# Shaping a nanobody interface against an RNA binding protein

The starting design is a 122-residue nanobody that sits across the strands and adjoining loops of its target, an RNA binding protein. All effects on binding described here, like the structures behind them, are computed predictions rather than measurements.

Target sequence: MDILGYVVQQRVVINLKSGTAVMGVVTAKKRTFCIVRDAEVVEPGAHPVRADGEVLIERADIDYIQLPERR

Starting nanobody: QVQLVESGGGLVQAGASLRLSCAASGSTFSGYTNFMGWYRQAPGKQRELVAAINTNQGATNYADSVKGRFTISRDRAKNMVYLQMNSLKPEDTAVYYCNFIAVTYDGYSESWGQGTQVTVSS

Predicted starting complex, target first:
């Protein structure tokens, strides 16, 4: 099962291997990356930052994806 | 709501060590992506990052001024975060604050402790 296909059109928290968390809506998946809109980025030691537009996240950078409890 | 209580501050001589502890209540490190950290503020200065950790994955971030001297760690079972401060300098004198950020799918919450004083005399 393709994990990115499972979460398309869902609001999630994407946890990157770097320890950065990206919360937002996965609007599309591509071969090597996904597209996230309405995104907010949280890193250790930094205040959360809202990202305008689209955020492209490489599949290889993803550690795991957290879904809403009720979905 | 997460409540944070810092402990371990005090007055020490330059070159000494201290360990700060931060106890978190009302939340756990499980269920969501959580970030904890230590910030400090000296009189007349802006609050600055000291060290932070993603408590789920363990990734850390340190201010350059403390790298090699300070170590942040976590005890997930006790909901504790620690800051081991070695080779303390007078410049490390500040109030140290624990910070907690919990990340959920639709937002985040941020909590701060009341602070613990660290004073390093020469």
């Amino acid at each position: 099962m393709d994990i990115l296909g499972y979460v398309v059109q869902q609001r999630v928290v994407i946890n990157l291997k770097s320890g950065t968390a990206v919360m937002g809506v996965v609007t599309a998946k591509k071969r090597t990356f996904c597209i996230v809109r309405d995104a907010e980025v949280v890193e250790p030691g930094a205040h959360p930052v809202r990202a305008d537009g689209e955020v492209l996240i490489e599949r290889a950078d993803i550690d795991y994806i957290q879904l809403p409890e009720r979905r | 709501q997460v409540q944070l209580v810092e402990s371990g501050g005090g007055l020490v001589q330059a070159g000494a060590s201290l360990r700060l502890s931060c106890a978190a209540s009302g939340s756990t490190f499980s269920g969501y992506t959580n970030f904890m950290g230590w910030y400090r503020q000296a009189p007349g200065k802006q609050r600055e990052l000291v060290a932070a950790i993603n408590t789920n994955q363990g990734a850390t971030n340190y201010a350059d001024s403390v790298k090699g001297r300070f170590t942040i760690s976590r005890d997930r079972a006790k909901n504790m975060v620690y800051l081991q401060m070695n080779s303390l300098k007078p410049e490390d004198t500040a109030v140290y604050y624990c910070n907690f950020i919990a990340v959920t799918y639709d937002g985040y919450s941020e909590s701060w402790g009341q602070g613990t004083q660290v004073t390093v005399s020469s």

Numbering is sequential along each chain, not by an antibody scheme, and residues belong to the nanobody unless assigned to the target.

In CDR1, Thr33 hydrogen-bonds to target Asn15 and Gln66. Phe35, CDR2 and nearby framework residues surround the target loop at Pro44 and Gly45. In CDR3, Val103 covers target Val13, Met23 and Val42, with Tyr105 and Tyr108 on either side. This design is the first baseline, and any variant that improves on the baseline takes its place.

## The three binding loops

Changing tyrosine 32 to histidine and isoleucine 53 to tyrosine gives a poorer predicted binder. Both positions only graze the target before and after, and Asn54 gains packing on target Gly19, so the contacts do not explain the decline.

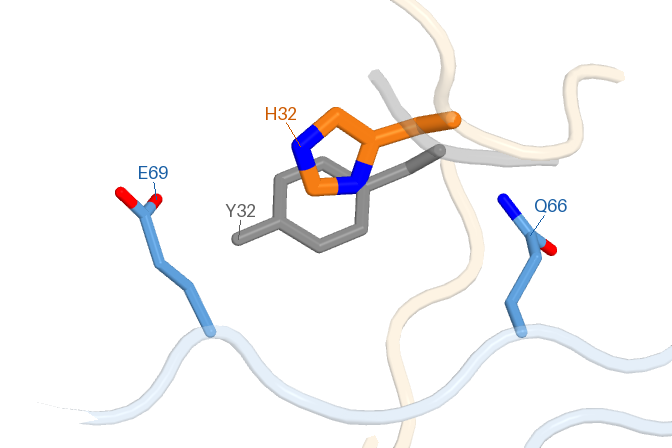
Tyrosine 32 to histidine beside target Gln66 and Glu69, with the old side chain gray, the new one orange and target residues blue. Dashes in these pictures mark polar contacts in a single prediction; some don't hold up in repeat predictions, and the text doesn't count them.

Replacing asparagine 61 with aspartate and tyrosine 108 with lysine is predicted to diminish binding greatly. Lys108 forms a salt bridge with target Glu40, but Asp61 loses the hydrogen bond to the target's Pro44 backbone, presumably because it lacks asparagine's donor group. Tyr39 and Ile101 also lose contacts with that loop.

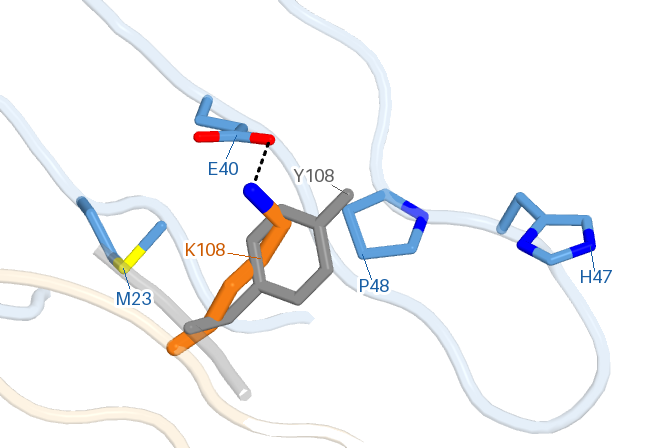
Tyrosine 108 to lysine, with target Met23, Glu40, His47 and Pro48.

A variant taking tyrosine 32 to methionine and threonine 104 to isoleucine is more likely to bind, by the model. Met32 packs against target Gln66 and Pro68, perhaps because its flexible chain fits more closely than a ring, while Ile104 remains peripheral. Tyr105 gains contact with target Arg70, although Thr33 loses its bond to target Gln66. Both replacements enter the baseline.

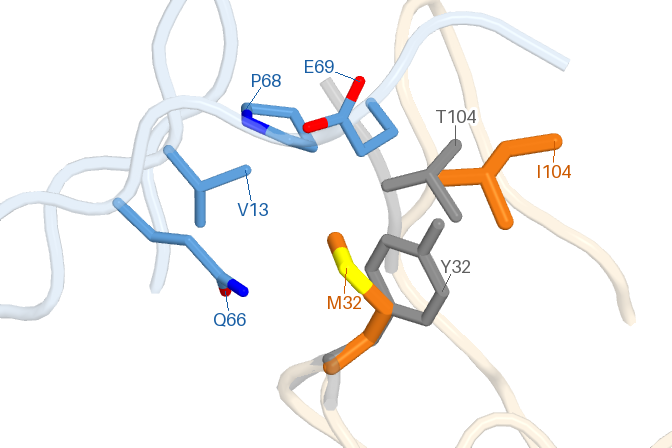
Tyrosine 32 to methionine and threonine 104 to isoleucine, with target Val13, Gln66, Pro68 and Glu69.

Changing asparagine 54 to phenylalanine and threonine 60 to leucine makes a far poorer predicted binder. It cannot be placed reliably on the target. One possible cause is that phenylalanine cannot reproduce Asn54's hydrogen bond to the target's Gly19 backbone.

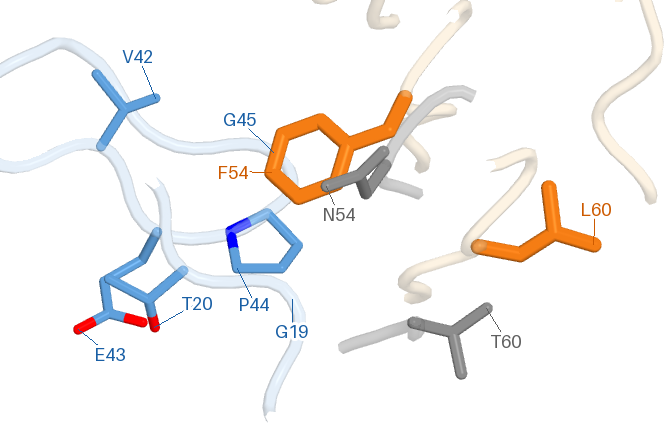
Asparagine 54 to phenylalanine and threonine 60 to leucine, near target Gly19, Thr20 and Pro44.

Three replacements, phenylalanine 29 to serine, tyrosine 105 to aspartate and aspartate 106 to leucine, are together predicted to boost binding. Asp105 forms a salt bridge with target Arg71, and Leu106 lies against target Arg11 and Arg71. The pairing plausibly suits arginine, which has a charged tip and a hydrocarbon stem. Position 29 makes no lasting contact either way. Met32 adds packing on target Val13 and Leu67 and takes over Gly31's backbone bond to target Gln66. All three replacements are carried forward.

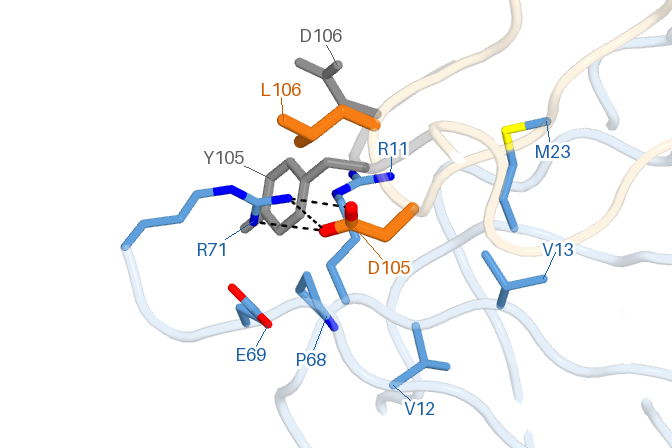
Tyrosine 105 to aspartate and aspartate 106 to leucine, near target Arg11, Val12, Pro68 and Arg71.

With methionine 32 to tyrosine, glutamine 57 to asparagine and aspartate 105 to tyrosine, the nanobody is much less likely to bind, by the model. Asn57 preserves a bond to the target's Lys17 backbone, and Tyr32 trades packing on target Leu67 for a bond to the target's Glu69 backbone. Positions 105 and 106 both release target Arg71, which may contribute.

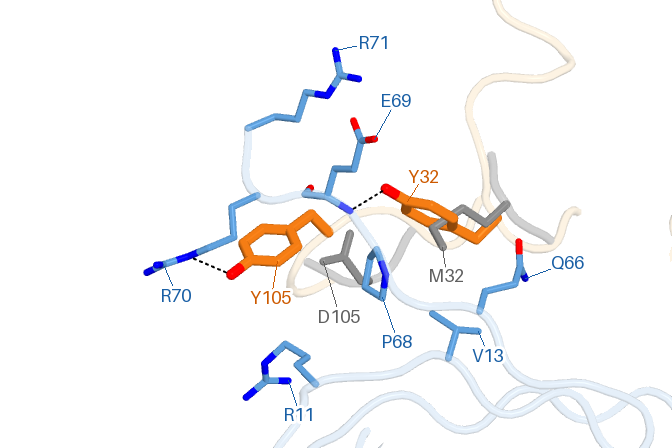
Aspartate 105 to tyrosine and methionine 32 to tyrosine, near target Gln66, Pro68, Glu69 and Arg71, with the old binder laid onto the new pose.

## The target's strands and flanking loops

Changing threonine 33 to arginine and isoleucine 101 to leucine is predicted to diminish binding sharply. No dependable binding arrangement emerges. In the current baseline, Thr33 bonds to target Asn15 and Gln66 and touches target Ala21, while Ile101 meets target Pro48. Arginine may be too long for threonine's site.

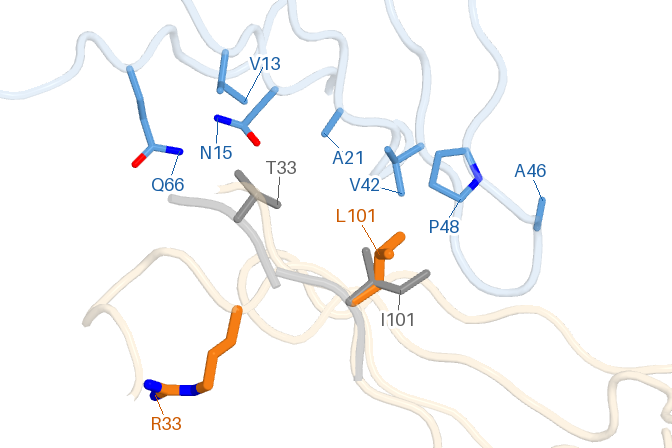
Threonine 33 to arginine and isoleucine 101 to leucine, laid onto the earlier design's pose near target Asn15, Ala21, Pro48 and Gln66.

The variant with methionine 32 to phenylalanine and tyrosine 108 to phenylalanine is a much poorer predicted binder. Phe32 misses target Leu67, and Phe108, lacking a hydroxyl, touches target His47 without the former hydrogen bond. Asp105 and Leu106 also lose their packing on target Arg11.

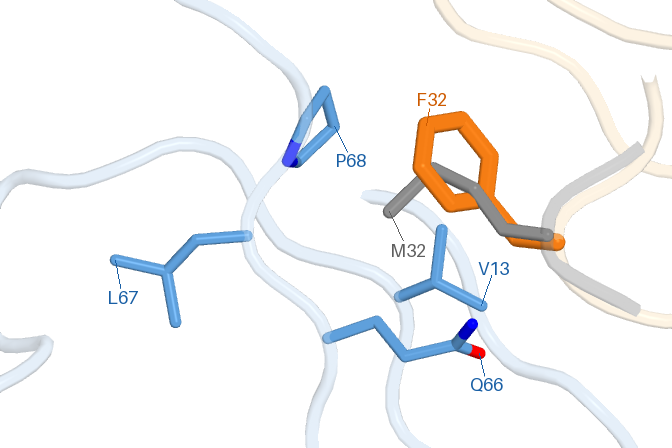
Methionine 32 to phenylalanine, with target Val13, Gln66, Leu67 and Pro68.

Taking alanine 59 to proline and isoleucine 104 to valine leaves predicted binding about unchanged. Pro59 rests on target Ser18 and Gly19, which alanine only brushes, and Gln57 shifts its bonding from target Lys17 to target Leu16 and Asp63. These gains may offset the lost contacts of Asp105 and Leu106 with target Arg71. Val104 stays marginal, and the baseline stands.

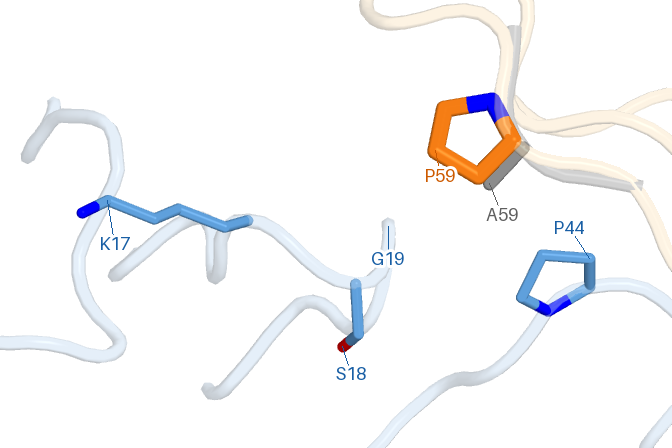
Alanine 59 to proline, with target Lys17, Ser18, Gly19 and Pro44.

Combining alanine 59 to glycine, isoleucine 101 to valine and tyrosine 108 to aspartate makes the nanobody far less likely to bind, by the model. Its position on the target is uncertain. The replacements shrink two side chains covering target Pro48 and might put a repelling charge beside target Glu40.

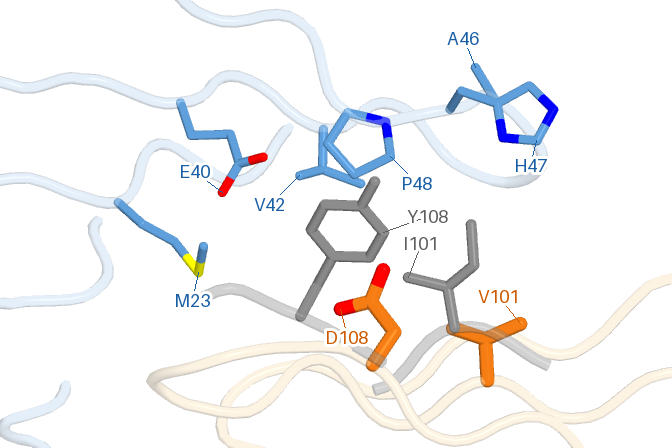
Tyrosine 108 to aspartate and isoleucine 101 to valine, near target Glu40, His47 and Pro48.

Changing phenylalanine 35 to tyrosine and leucine 106 to glutamate yields a far poorer predicted binder. Tyr35 keeps the ring's packing and adds hydrogen bonds to the target backbone at Gly19, Ala21 and Val42, while Glu106 gives up leucine's packing on the target arginines. New bonds need not repay the cost of taking a hydroxyl out of water, so either replacement could be responsible.

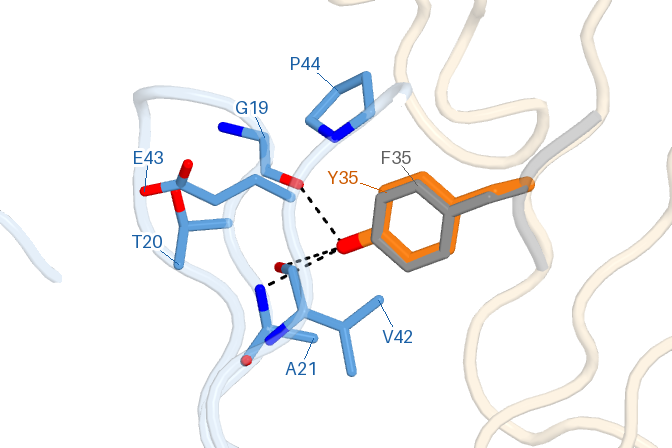
Phenylalanine 35 to tyrosine, near target Gly19, Ala21, Val42 and Pro44.

Asparagine 61 to phenylalanine, paired with aspartate 105 to glutamate, is predicted to diminish binding greatly. Phe61 still touches target Pro44 but cannot bond to its backbone. Glu105 keeps the negative charge yet loses the salt bridge to target Arg71, as Leu106 loses its contact there, suggesting that length matters along with charge.

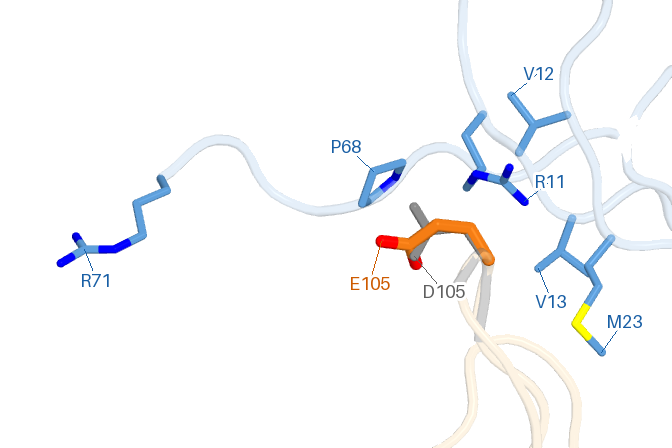
Aspartate 105 to glutamate, near target Arg11, Val12, Pro68 and Arg71.

## The CDR2 and CDR3 edges

Changing alanine 59 to isoleucine and isoleucine 104 to asparagine gives a better predicted binder. Ile59 packs against target Ser18 and Gly19, and Gln57 exchanges its bond to target Lys17 for bonds to the target's Leu16 backbone and Asp63. This resembles the Pro59 variant, but here Asp105 keeps its salt bridge, which may explain the difference. Asn104 only skims the surface, while Tyr108 gains packing on target His47. This variant becomes the baseline.

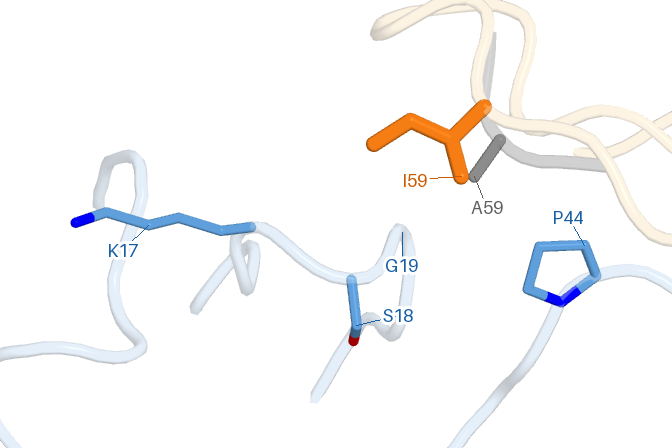
Alanine 59 to isoleucine, with target Lys17, Ser18, Gly19 and Pro44.

A variant with methionine 32 to valine, leucine 106 to glutamine and tyrosine 108 to valine is less likely to bind, by the model. Val32 falls short of target Leu67, and Gln106 hardly meets target Arg11. Val108 reaches target Val42 but leaves target Met23 and His47. Asp105 also loses a backbone bond to target Arg11.

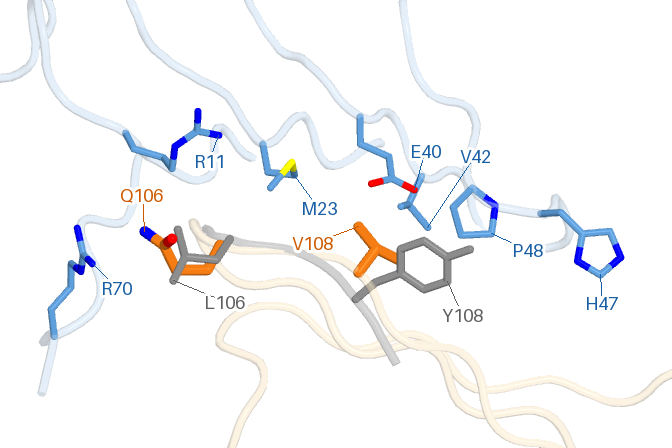
Tyrosine 108 to valine and leucine 106 to glutamine, near target Arg11, Met23, Glu40, Val42 and His47.

Taking aspartate 105 to tyrosine and glycine 107 to isoleucine is predicted to diminish binding severely. Tyr105 loses the salt bridge to target Arg71, the backbone bond to target Arg11 and packing on target Val12. Ile107 adds no firm contact and may restrict a bend that glycine allows.

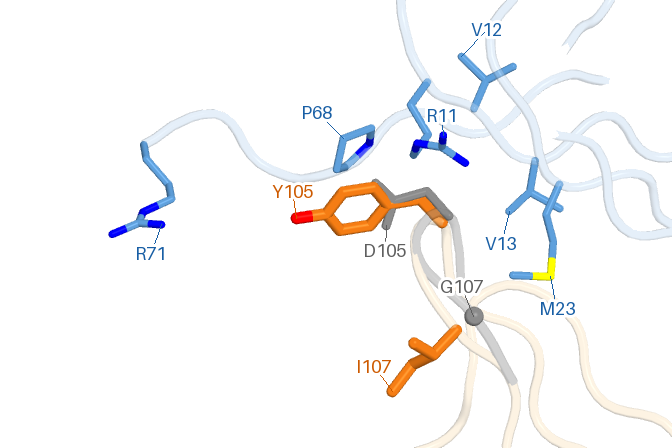
Aspartate 105 to tyrosine and glycine 107 to isoleucine, near target Arg11, Val12, Met23 and Arg71.

Together, isoleucine 59 to valine, glycine 107 to proline and tyrosine 108 to tryptophan make a much poorer predicted binder. Val59 retains isoleucine's contacts. Trp108 bonds to target Glu40 instead of target His47 and leaves target Met23. Asp105 loses its backbone bond and its packing on target Val12, so proline or the larger ring may distort CDR3.

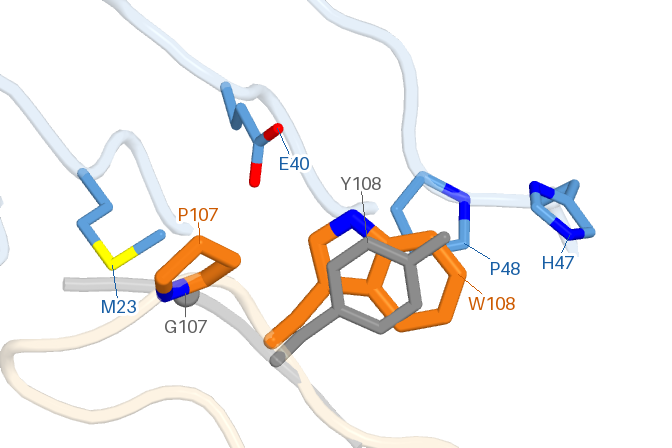
Tyrosine 108 to tryptophan and glycine 107 to proline, with target Met23, Glu40, His47 and Pro48.

## Around the target's Pro44 loop

With alanine 52 to proline and isoleucine 101 to valine, the nanobody is far less likely to bind, by the model. Pro52 adds contact with target Gly45, but Asn61 comes away from target Pro44 and Phe35 from target Glu43. The shorter Val101 no longer reaches target Pro48.

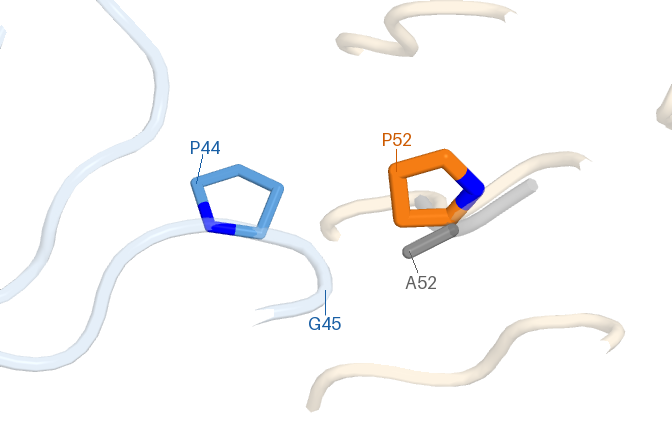
Alanine 52 to proline, with target Pro44 and Gly45.

Changing isoleucine 59 to tyrosine and asparagine 61 to tyrosine is predicted to diminish binding greatly. Tyr59 gains a bond to the target's Lys17 backbone, but Tyr61 loses the one to target Pro44. Tyr39 releases target Gly45 and Ile101 releases target Pro48, suggesting that the added bulk unseats this loop.

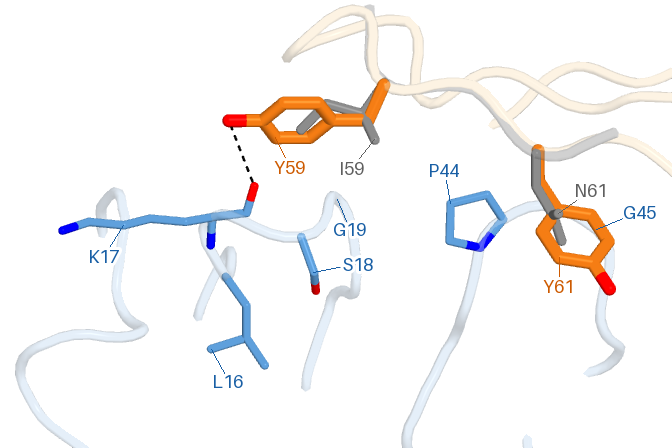
Isoleucine 59 to tyrosine and asparagine 61 to tyrosine, near target Lys17, Ser18, Gly19, Pro44 and Gly45.

## The whole interface

The best design carries Ser29, Met32, Ile59, Asn104, Asp105 and Leu106. It is a far better predicted binder than the starting nanobody, and its interface is modelled with confidence.

Final nanobody: QVQLVESGGGLVQAGASLRLSCAASGSTSSGMTNFMGWYRQAPGKQRELVAAINTNQGITNYADSVKGRFTISRDRAKNMVYLQMNSLKPEDTAVYYCNFIAVNDLGYSESWGQGTQVTVSS

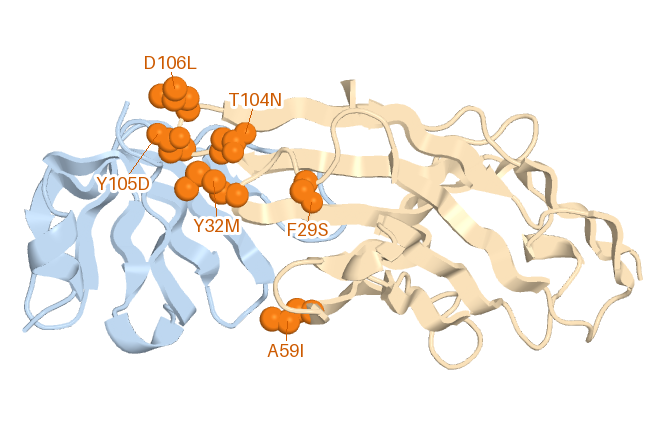
The final complex, with the target pale blue, the binder pale orange and side chains that differ from the start as orange spheres.

Because every variant combines replacements, preferences at single positions remain inferences. The predictions favor a nonpolar center, with Phe35, Ile101 and the unvaried Val103 covering the target's strands and loop prolines. Around it, they favor compact hydrogen-bonding side chains: Thr33 for target Asn15 and Gln66, Asn54 for target Gly19, and Asn61, beside a small Ala52, for target Pro44.

At the edges, they favor flexible Met32 against target Gln66 to Pro68, nonpolar Ile59 against target Ser18 and Gly19, and Tyr108 offering both ring and hydroxyl to target His47. The target's Arg11 and Arg71 appear best matched by short, acidic Asp105 next to nonpolar Leu106, with Gly107 left flexible. Ser29 and Asn104 have no clear contact role.

The predictions disfavor variants with rings at 32, 54, 61 or 105, a charge at 33, 61 or 108, or a polar side chain at 106. Above all, they disfavor gaining a new hydrogen bond or salt bridge at the expense of the surrounding fit.